The starting design is a nanobody that lays its CDR3 along an exposed strand of the target, a TIGR04076 family protein from unclassified Candidatus Bathyarchaeota. Every structure and outcome here comes from prediction, and no binding was measured. Residues are numbered sequentially along each chain, not by an antibody scheme.

Target sequence: MKSYKLIGKIVKVEGECVARHHIGEEFDLTLYSEKADKFPRTPNVCGFLYNAIFPYLVALQFGGVFSWEKDKDKFLAGCPDNYKVVIEIRRVRT

Starting design: EVQLVESGGGTVQPGGSLRLSCEVSGTTKKIISMGWDRQAPGKQRELVATIRIDGSEHYADSVKGRFAISRDKDKNTVYLEMNNLKPEDTAVYYCDVLLAVGPPGPVAHSWGQGTQVTVSS

Structure prediction before any mutation:
């Protein structure tokens, strides 16, 4: 089975983020590894942003692809607060 | 494929003005926002201004009151009026667009090639 690491990076912030995110913050968003003997805890990321992207994290973790993304190992999304924060998630093979 | 074509950069003296333009084409996707970033040598790229499709505007604190963003509703063209320019404004200015893709939430984000703005005496 393929093993993936998911790395998130804040790439855009319009105005002020109530959760205090800033451009350049990075997060390990990996949900699961067949090789690991534990599950990672949720990183320090806005709960509303995390909830909004979670279904896509699951798809990425388990080998999914998105038809709107040219790079199959990349996903980009805006937060529920009117897209004020944009996060890029990259899937990295381990 | 989305295309962004920037123009209007150049060299001006302190206190001068420039108007940047960017035409966004090659997409039928819904535009969430258009805007401008800048990057000075040795510094990180920073957001300068954005305008949303509903006309709402956002500015970096460093440019508030001096810069004005606007759009041409007919052409998907965004403008940046830069007044009272300072040496600190010297940078490559990049036009950008944020597009809605797929279900609600996912986006595409694209930048142009950049246009140089130099403020020097």
């Amino acid at each position: 089975m393929k093993s993936y690491k998911l790395i998130g990076k804040i790439v855009k912030v319009e105005g002020e983020c109530v959760a205090r995110h800033h451009i350049g913050e990075e997060f390990d968003l990996t949900l699961y590894s067949e090789k690991a003997d534990k599950f990672p805890r949720t990183p320090n990321v806005c709960g509303f942003l995390y909830n909004a992207i979670f279904p896509y994290l699951v798809a990425l973790q388990f080998g999914g692809v998105f038809s709107w993304e040219k790079d199959k190992d990349k996903f980009l999304a805006g937060c529920p607060d009117n897209y004020k924060v944009v996060i890029e998630i990259r899937r990295v093979r381990t | 494929e989305v295309q962004l074509v920037e123009s209007g950069g150049g060299t001006v003296q302190p206190g001068g003005s420039l108007r940047l333009s960017c035409e966004v084409s090659g997409t039928t996707k819904k535009i969430i926002s258009m805007g401008w970033d800048r990057q000075a040598p040795g510094k990180q790229r920073e957001l300068v201004a954005t305008i949303r499709i509903d006309g709402s505007e956002h500015y970096a604190d460093s440019v508030k009151g001096r810069f004005a963003i606007s759009r041409d509703k007919d052409k998907n063209t965004v403008y940046l009026e830069m007044n009272n320019l300072k040496p600190e404004d010297t940078a490559v200015y990049y036009c950008d667009v944020l597009l809605a893709v797929g279900p609600p939430g996912p986006v595409a984000h694209s930048w142009g090639q950049g246009t140089q703005v130099t403020v020097s005496s």

The binder's Gly105 and Val107 pair backbone to backbone with the target's Gly78 and Leu76, while the loop's side chains rest on the target's Tyr56, Trp68, Phe75 and Tyr83. Nearby, the binder's Arg52 and Asp96 form salt bridges with the target's Glu14 and Lys12. This is the first working design.

## Trial 1

The changes are p.Thr50Ser + p.Val101Gly. In CDR2, Thr50 hydrogen-bonds to the target's Glu14; in CDR3, Val101 rests against its Trp68.

The variant is predicted to bind less avidly than the working design and is dropped. It has no reliable pose. Glycine may loosen the loop and uncover Trp68, but either change could be responsible.

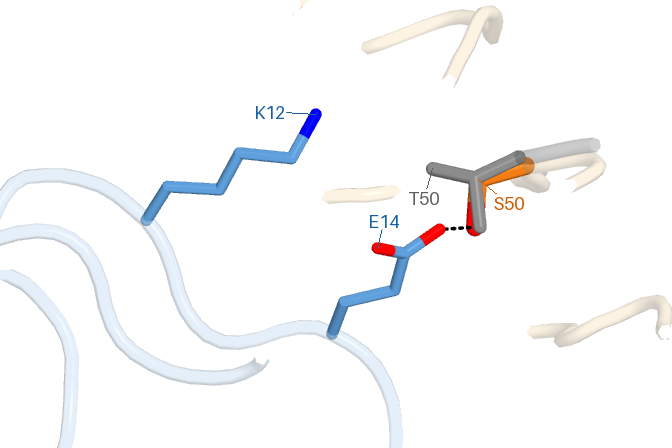
The p.Thr50Ser change near the target's Lys12 and Glu14, with the old side chain gray, the new one orange and target residues blue. Here and below, any dashes link polar atoms that lie close in one sampled model; some don't hold up in repeat predictions, and the text doesn't count them.

## Trial 2

This trial makes p.Thr50Ala + p.Gly102Leu + p.Ala108Phe. Thr50 bonds to the target's Glu14, while CDR3's Gly102 and Ala108 only graze its Trp68 and Leu76, respectively.

Against the working design, the variant ties on predicted affinity and is not kept. The binder's Ser33 takes over the bond to Glu14, and Phe108 makes only glancing contact. Leu102 settles on Trp68 as the binder's Pro103 leaves that ring and the target's Tyr56, so gains and losses may cancel.

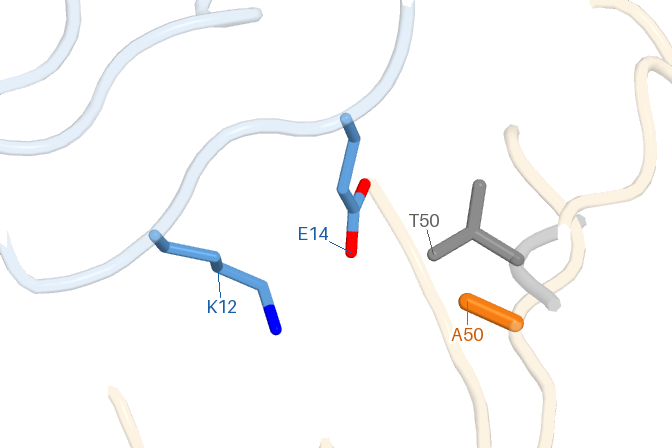
The p.Thr50Ala change with the target's Lys12 and Glu14.

## Trial 3

Here the changes are p.Ser33Ala + p.Gly102Val. Ser33, in CDR1, brushes the target's Lys12, and Gly102 brushes its Trp68.

The variant is predicted to bind about as tightly as the working design, which stays. Val102 reaches Trp68, but the binder's Pro103 again loses its packing, and its Thr50 lets go of the target's Glu14. Bulk at 102 seems to trade one contact for another.

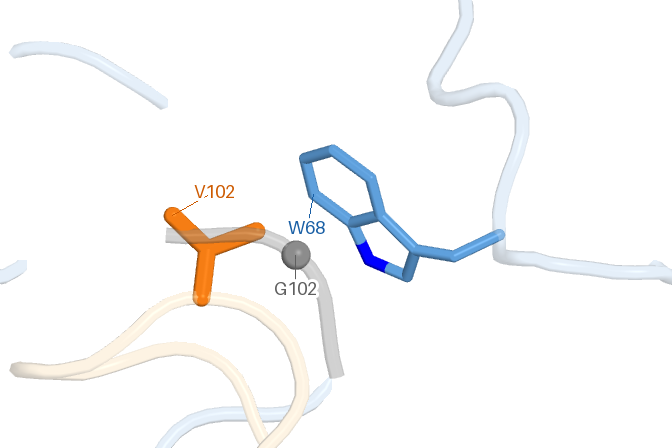
The p.Gly102Val change with the target's Trp68.

## Trial 4

The pair p.Asp96Arg + p.Gly102Ala alters CDR3, where Asp96 forms a salt bridge with the target's Lys12 and Gly102 skims its Trp68.

With these in place, the binder is expected to underperform the working design badly, and is discarded. No dependable pose emerges. Since larger residues at 102 were tolerated, the likelier cause is a positive charge facing Lys12.

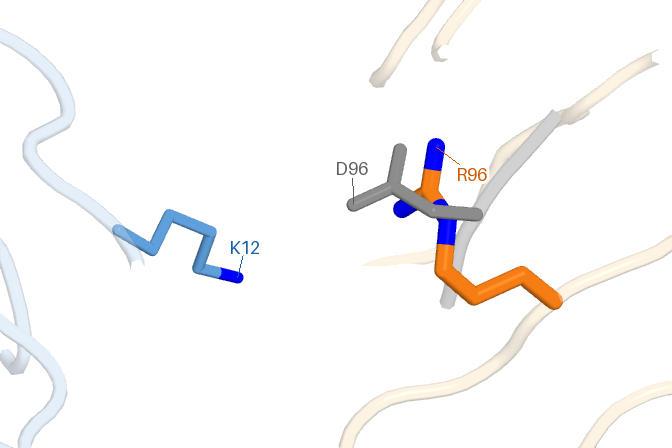
The p.Asp96Arg change with the target's Lys12.

## Trial 5

This trial makes p.Gly105Phe + p.Ala108Ile in CDR3. Gly105 bonds through its backbone to the target's Gly78 and Tyr83; Ala108 grazes its Leu76.

The variant is predicted to bind more avidly and becomes the working design. Phe105 keeps the backbone bonds and adds packing on the target's Ala52, Cys79 and Pro80, while the binder's Pro104 gains a backbone bond to the target's Tyr56. Ile108 makes little contact, so the ring covering a nonpolar patch is the more plausible source of the gain.

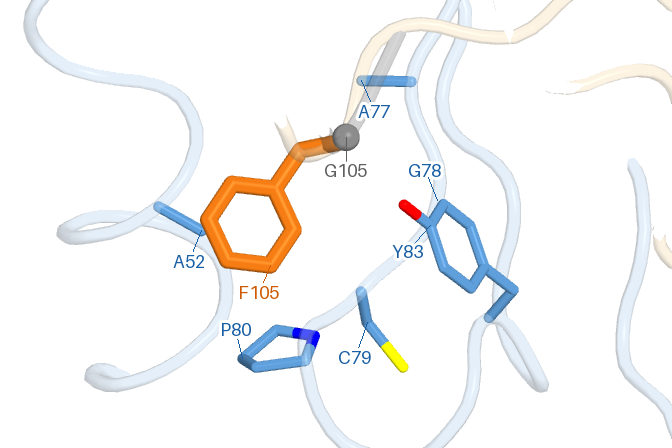
The p.Gly105Phe change among the target's Ala52, Ala77, Gly78, Cys79, Pro80 and Tyr83.

## Trial 6

The changes are p.Arg52Tyr + p.His109Asp. CDR2's Arg52 pairs with the target's Glu14 and hydrogen-bonds to its Asn82; CDR3's His109 lies against its Lys12.

The variant loses heavily to the working design on predicted affinity and is dropped. Its pose is uncertain. Tyrosine lacks arginine's charge and spread of hydrogen-bond donors, which may explain the loss, though Asp109 could contribute.

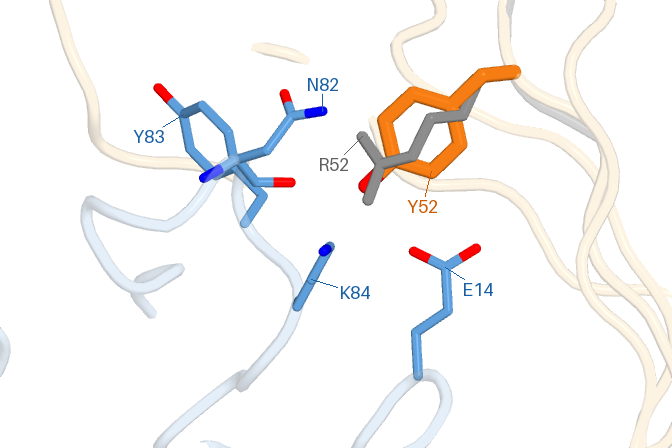
The p.Arg52Tyr change, laid onto the earlier design's pose, with the target's Glu14, Asn82, Tyr83 and Lys84.

## Trial 7

This trial combines p.Ile32Tyr + p.Pro104Ile + p.Phe105Leu. CDR1's Ile32 touches the target's Tyr83. Pro104 bonds to the target's Tyr56, and Phe105 covers its Ala52, Cys79 and Pro80.

The variant is modelled as binding far more loosely than the working design and is set aside. With no trustworthy pose, the cause is unresolved; losing proline's rigidity, losing the ring and crowding Tyr83 are all possible.

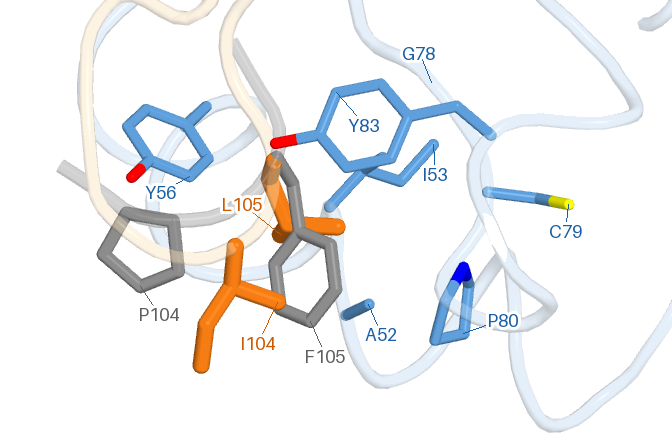
The p.Phe105Leu + p.Pro104Ile changes with the target's Ala52, Ile53, Tyr56, Gly78, Cys79, Pro80 and Tyr83.

## Trial 8

The changes are p.His58Asn + p.Pro106Leu. CDR2's His58 lies on the target's Glu14 and Gly15, and CDR3's Pro106 sits among its Tyr56, Trp68 and Phe75.

With these in place, the binder is predicted to outperform the working design and replaces it. Leu106 keeps those aromatic neighbours and also reaches the target's Phe66, probably filling the pocket better. Asn58 retains only Glu14, and the binder's Phe105 loses its contact with Cys79 and its bond to Tyr83.

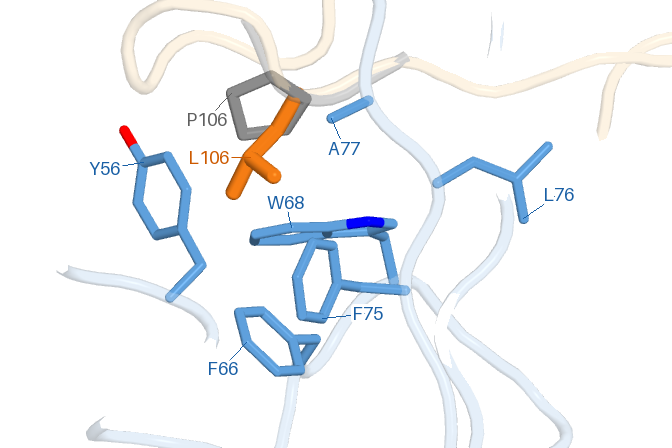
The p.Pro106Leu change among the target's Tyr56, Phe66, Trp68, Phe75, Leu76 and Ala77.

## Trial 9

This trial makes p.Arg52His + p.Leu98Ala. Arg52 holds the target's Glu14 and Asn82, and CDR3's Leu98 rests on its Val86.

The variant is expected to bind much less avidly than the working design and is dropped. It finds no reliable pose. Histidine is shorter and mostly neutral, and alanine probably falls short of Val86, so both changes may cost contacts.

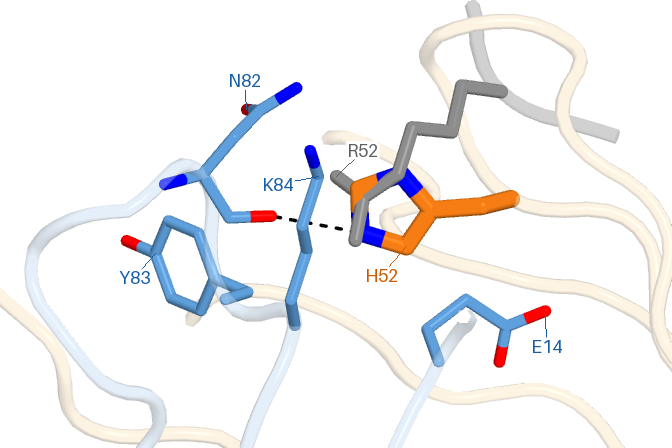
The p.Arg52His change with the target's Glu14, Asn82, Tyr83 and Lys84.

## Trial 10

The pair p.Pro103Ile + p.His109Leu alters CDR3. Pro103 lies on the target's Tyr56 and Trp68, while His109 now only skims its Lys12 and Leu76.

The variant wins on predicted affinity and becomes the working design. Ile103 keeps both rings, Leu109 packs against Lys12, and the binder's Asn58 bonds to the backbone of the target's Gly15. Lysine's long hydrocarbon stem can suit a leucine, though the credit cannot be divided.

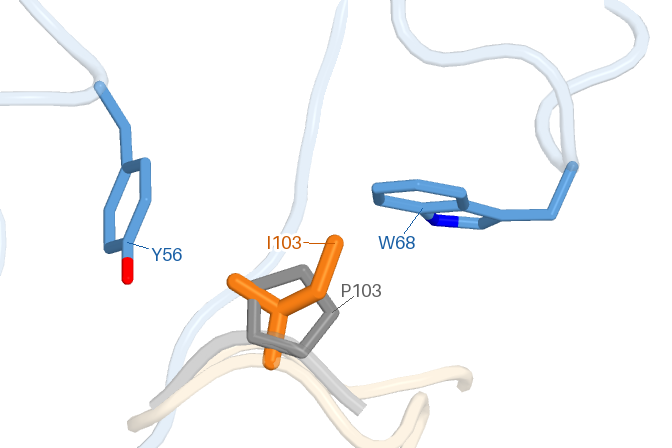
The p.Pro103Ile change with the target's Tyr56 and Trp68.

## Trial 11

The changes are p.Lys29Tyr + p.Ile53Pro + p.Ala100Trp, in CDR1, CDR2 and CDR3 respectively. None of the old residues touches the target consistently.

The variant is predicted to bind more tightly and is carried forward as the working design. Trp100 both packs against and hydrogen-bonds to the target's Tyr83, and the binder's Phe105 regains its bond there. Tyr29 only brushes the target's Trp68 and Pro53 has no lasting contact, making tryptophan the likeliest contributor.

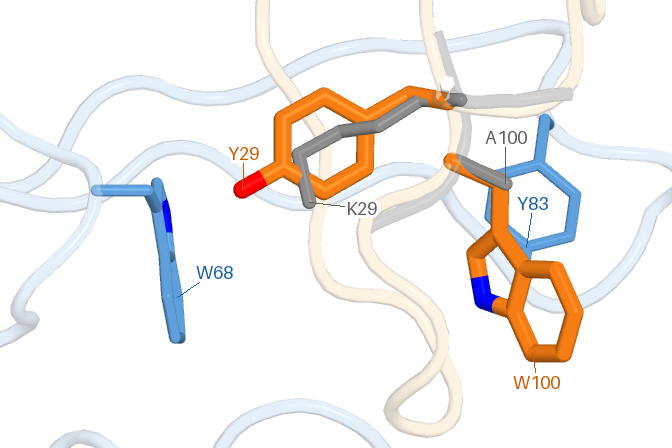
The p.Ala100Trp + p.Lys29Tyr changes with the target's Trp68 and Tyr83.

## Trial 12

This trial makes p.Pro104His + p.Leu106Ile. Pro104's backbone bonds to the target's Tyr56, and Leu106 fills the pocket of its Tyr56, Phe66, Trp68 and Phe75.

With these in place, the binder is expected to fall far below the working design, and is discarded. His104 still engages Tyr56, but Ile106 misses Phe66, and the binder's Trp100 and Phe105 lose their bonds to the target's Tyr83. Earlier branching at 106, or the loss of proline, may shift the loop.

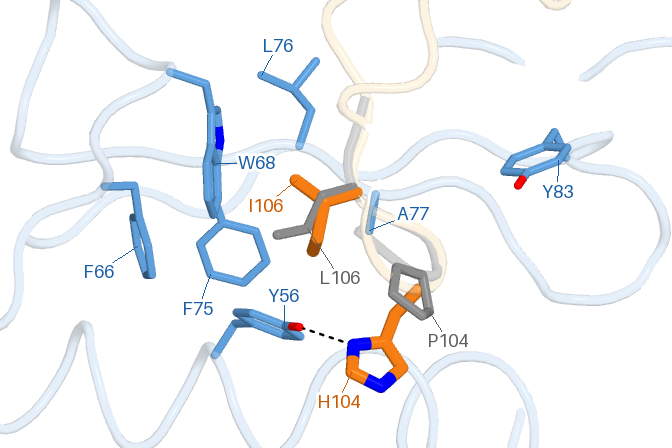
The p.Leu106Ile + p.Pro104His changes with the target's Tyr56, Phe66, Trp68, Phe75, Leu76, Ala77 and Tyr83.

## Trial 13

The changes are p.Leu98Arg + p.Phe105Tyr. Leu98 touches the target's Val86, and Phe105 covers its Ala52 and Pro80.

The variant is predicted to bind far less avidly than the working design and is dropped. Tyr105 keeps the old contacts and Arg98 even adds a salt bridge to the target's Glu14, so the contacts alone do not explain this. Arginine crowding the target's Lys12, or a buried tyrosine hydroxyl, may be costly.

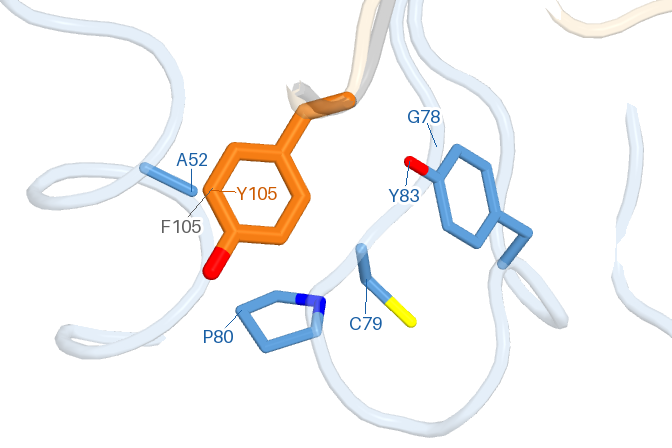
The p.Phe105Tyr change with the target's Ala52, Gly78, Cys79, Pro80 and Tyr83.

## Trial 14

This trial combines p.Phe105Trp + p.Leu109Arg. Phe105 rests on the target's Ala52 and Pro80, and Leu109 on its Lys12.

Against the working design, the variant loses on predicted affinity and is not kept. Trp105 extends to the target's Cys79 and Tyr83. Arg109 bonds to the backbone of the target's Val11 but brings its charge close to Lys12, and that repulsion may outweigh the added contacts.

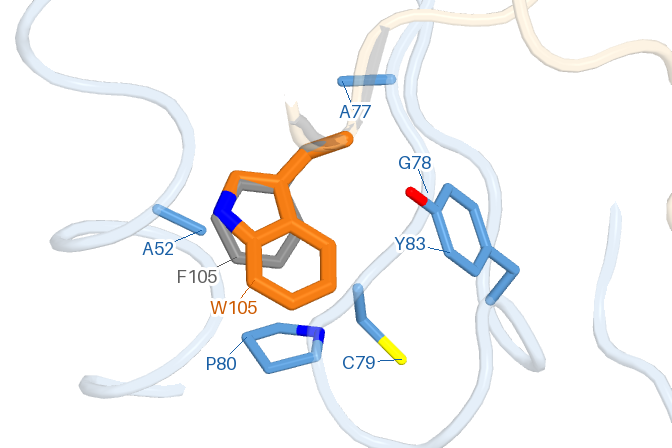
The p.Phe105Trp change with the target's Ala52, Ala77, Gly78, Cys79, Pro80 and Tyr83.

## Trial 15

The changes are p.Tyr29Asp + p.Asp96Pro + p.Ile103Met. Tyr29 grazes the target's Trp68, Asp96 pairs with its Lys12, and Ile103 spans its Tyr56 and Trp68.

The variant is modelled as binding more loosely than the working design, which stays. Asp29 and Pro96 make no lasting contact, and Met103 keeps only Trp68. Salt bridges to the target's Lys12 and, from the binder's Glu1, to its Lys70 disappear, plausibly accounting for part of the loss.

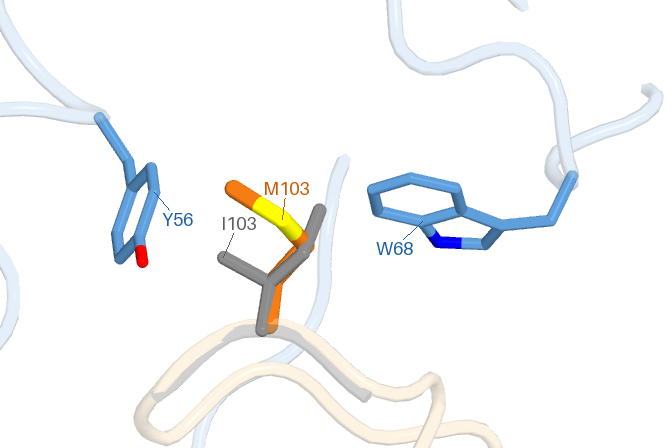
The p.Ile103Met change with the target's Tyr56 and Trp68.

## Trial 16

This trial makes p.Arg52His + p.Leu106Gln. Arg52 links the target's Glu14 and Asn82, and Leu106 occupies its aromatic pocket.

With these in place, the binder is predicted to underperform the working design by a wide margin, and is dropped. His52 hydrogen-bonds to Glu14 but loses the salt bridge and Asn82. Gln106 loses the target's Phe75 and puts a polar amide among nonpolar rings. Both probably hurt.

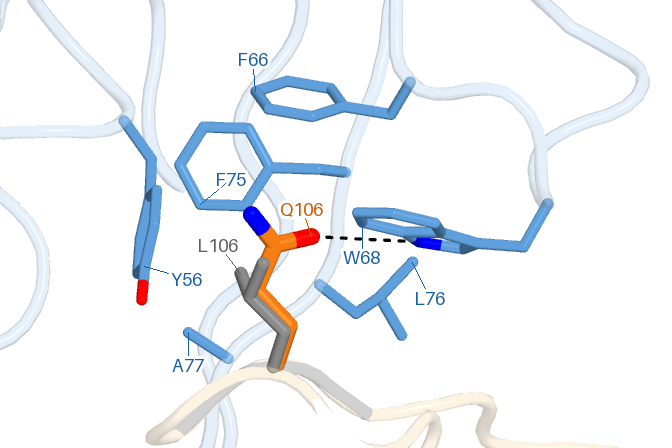
The p.Leu106Gln change among the target's Tyr56, Phe66, Trp68, Phe75, Leu76 and Ala77.

## Trial 17

The changes are p.Tyr29Asn + p.Leu109Val. Tyr29 skims the target's Trp68, and Leu109 lies against its Lys12.

The variant is expected to bind less avidly than the working design and is set aside. Asn29 has no stable contact, and Val109 touches the target's Leu76 instead of Lys12. The binder's Ser33 and Leu47 also leave Lys12, suggesting that leucine's length helps keep that lysine in place.

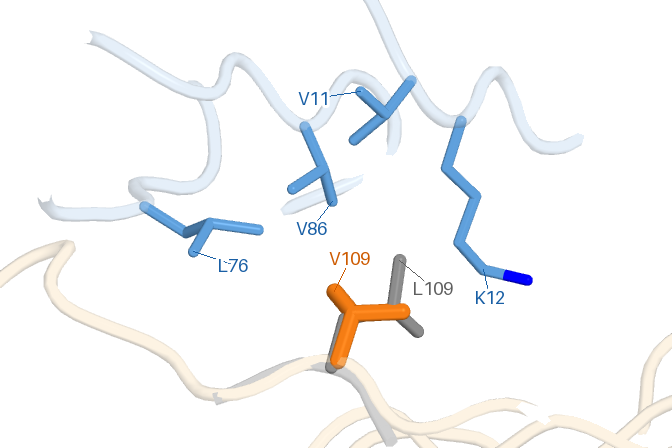
The p.Leu109Val change with the target's Val11, Lys12, Leu76 and Val86.

## Trial 18

This trial combines p.Ile32Trp + p.Ser33Gln + p.Val107Ser. Ile32 touches the target's Tyr83 and Ser33 bonds to its Lys12. CDR3's Val107 pairs with the backbone of the target's Leu76 and packs against its Leu76, Ala77 and Tyr83.

The variant loses heavily to the working design on predicted affinity and is dropped. Ser107 keeps the backbone bond but none of the packing, a plausible cause. Trp32 still touches Tyr83, though the binder's Trp100 loses its bond there, and Gln33 turns to the target's Glu14.

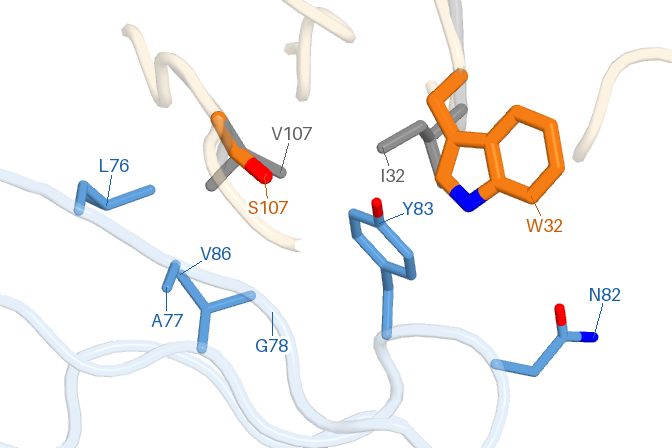
The p.Val107Ser + p.Ile32Trp changes with the target's Leu76, Ala77, Gly78, Asn82, Tyr83 and Val86.

## The final design

The best design is the one from trial 11, carrying the changes of trials 5, 8, 10 and 11. It is predicted to bind far more tightly than the start, with a confidently modelled interface.

Final design: EVQLVESGGGTVQPGGSLRLSCEVSGTTYKIISMGWDRQAPGKQRELVATIRPDGSENYADSVKGRFAISRDKDKNTVYLEMNNLKPEDTAVYYCDVLLWVGIPFLVILSWGQGTQVTVSS

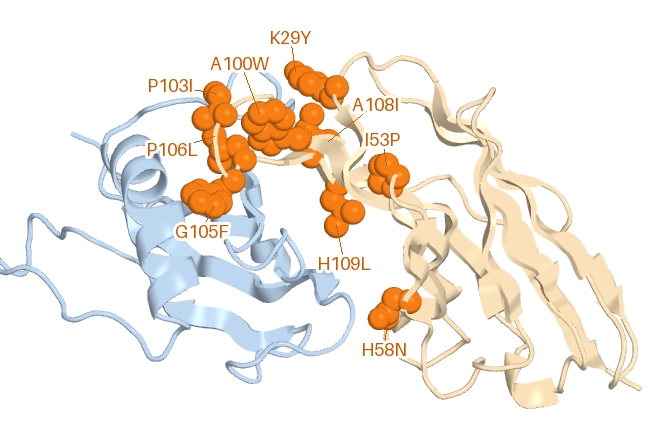
The whole final complex, with the target pale blue, the binder pale orange and side chains that differ from the start as orange spheres.

## What the target wants

Every trial made several changes, so preferences at single positions are inferences. The predictions favor a CDR3 whose positions 105 and 107 pair with the target's Gly78 and Leu76, surrounded by well-fitted nonpolar side chains. Leu106 suits the target's aromatic pocket, Ile103 its Tyr56 and Trp68, Phe105 its Ala52 and Pro80, and Trp100 and Val107 its Tyr83. The binder's Leu98, Val101 and Pro104 are best retained.

On the polar side, the predictions favor the binder's Arg52 against the target's Glu14 and Asn82, and the binder's Asp96 and Leu109 against the target's Lys12. They disfavor positive charge near that lysine, replacing Arg52, and polar residues at binder positions 106 and 107. Extra bulk at 102 brings no evident gain, and added contacts alone do not ensure tighter predicted binding.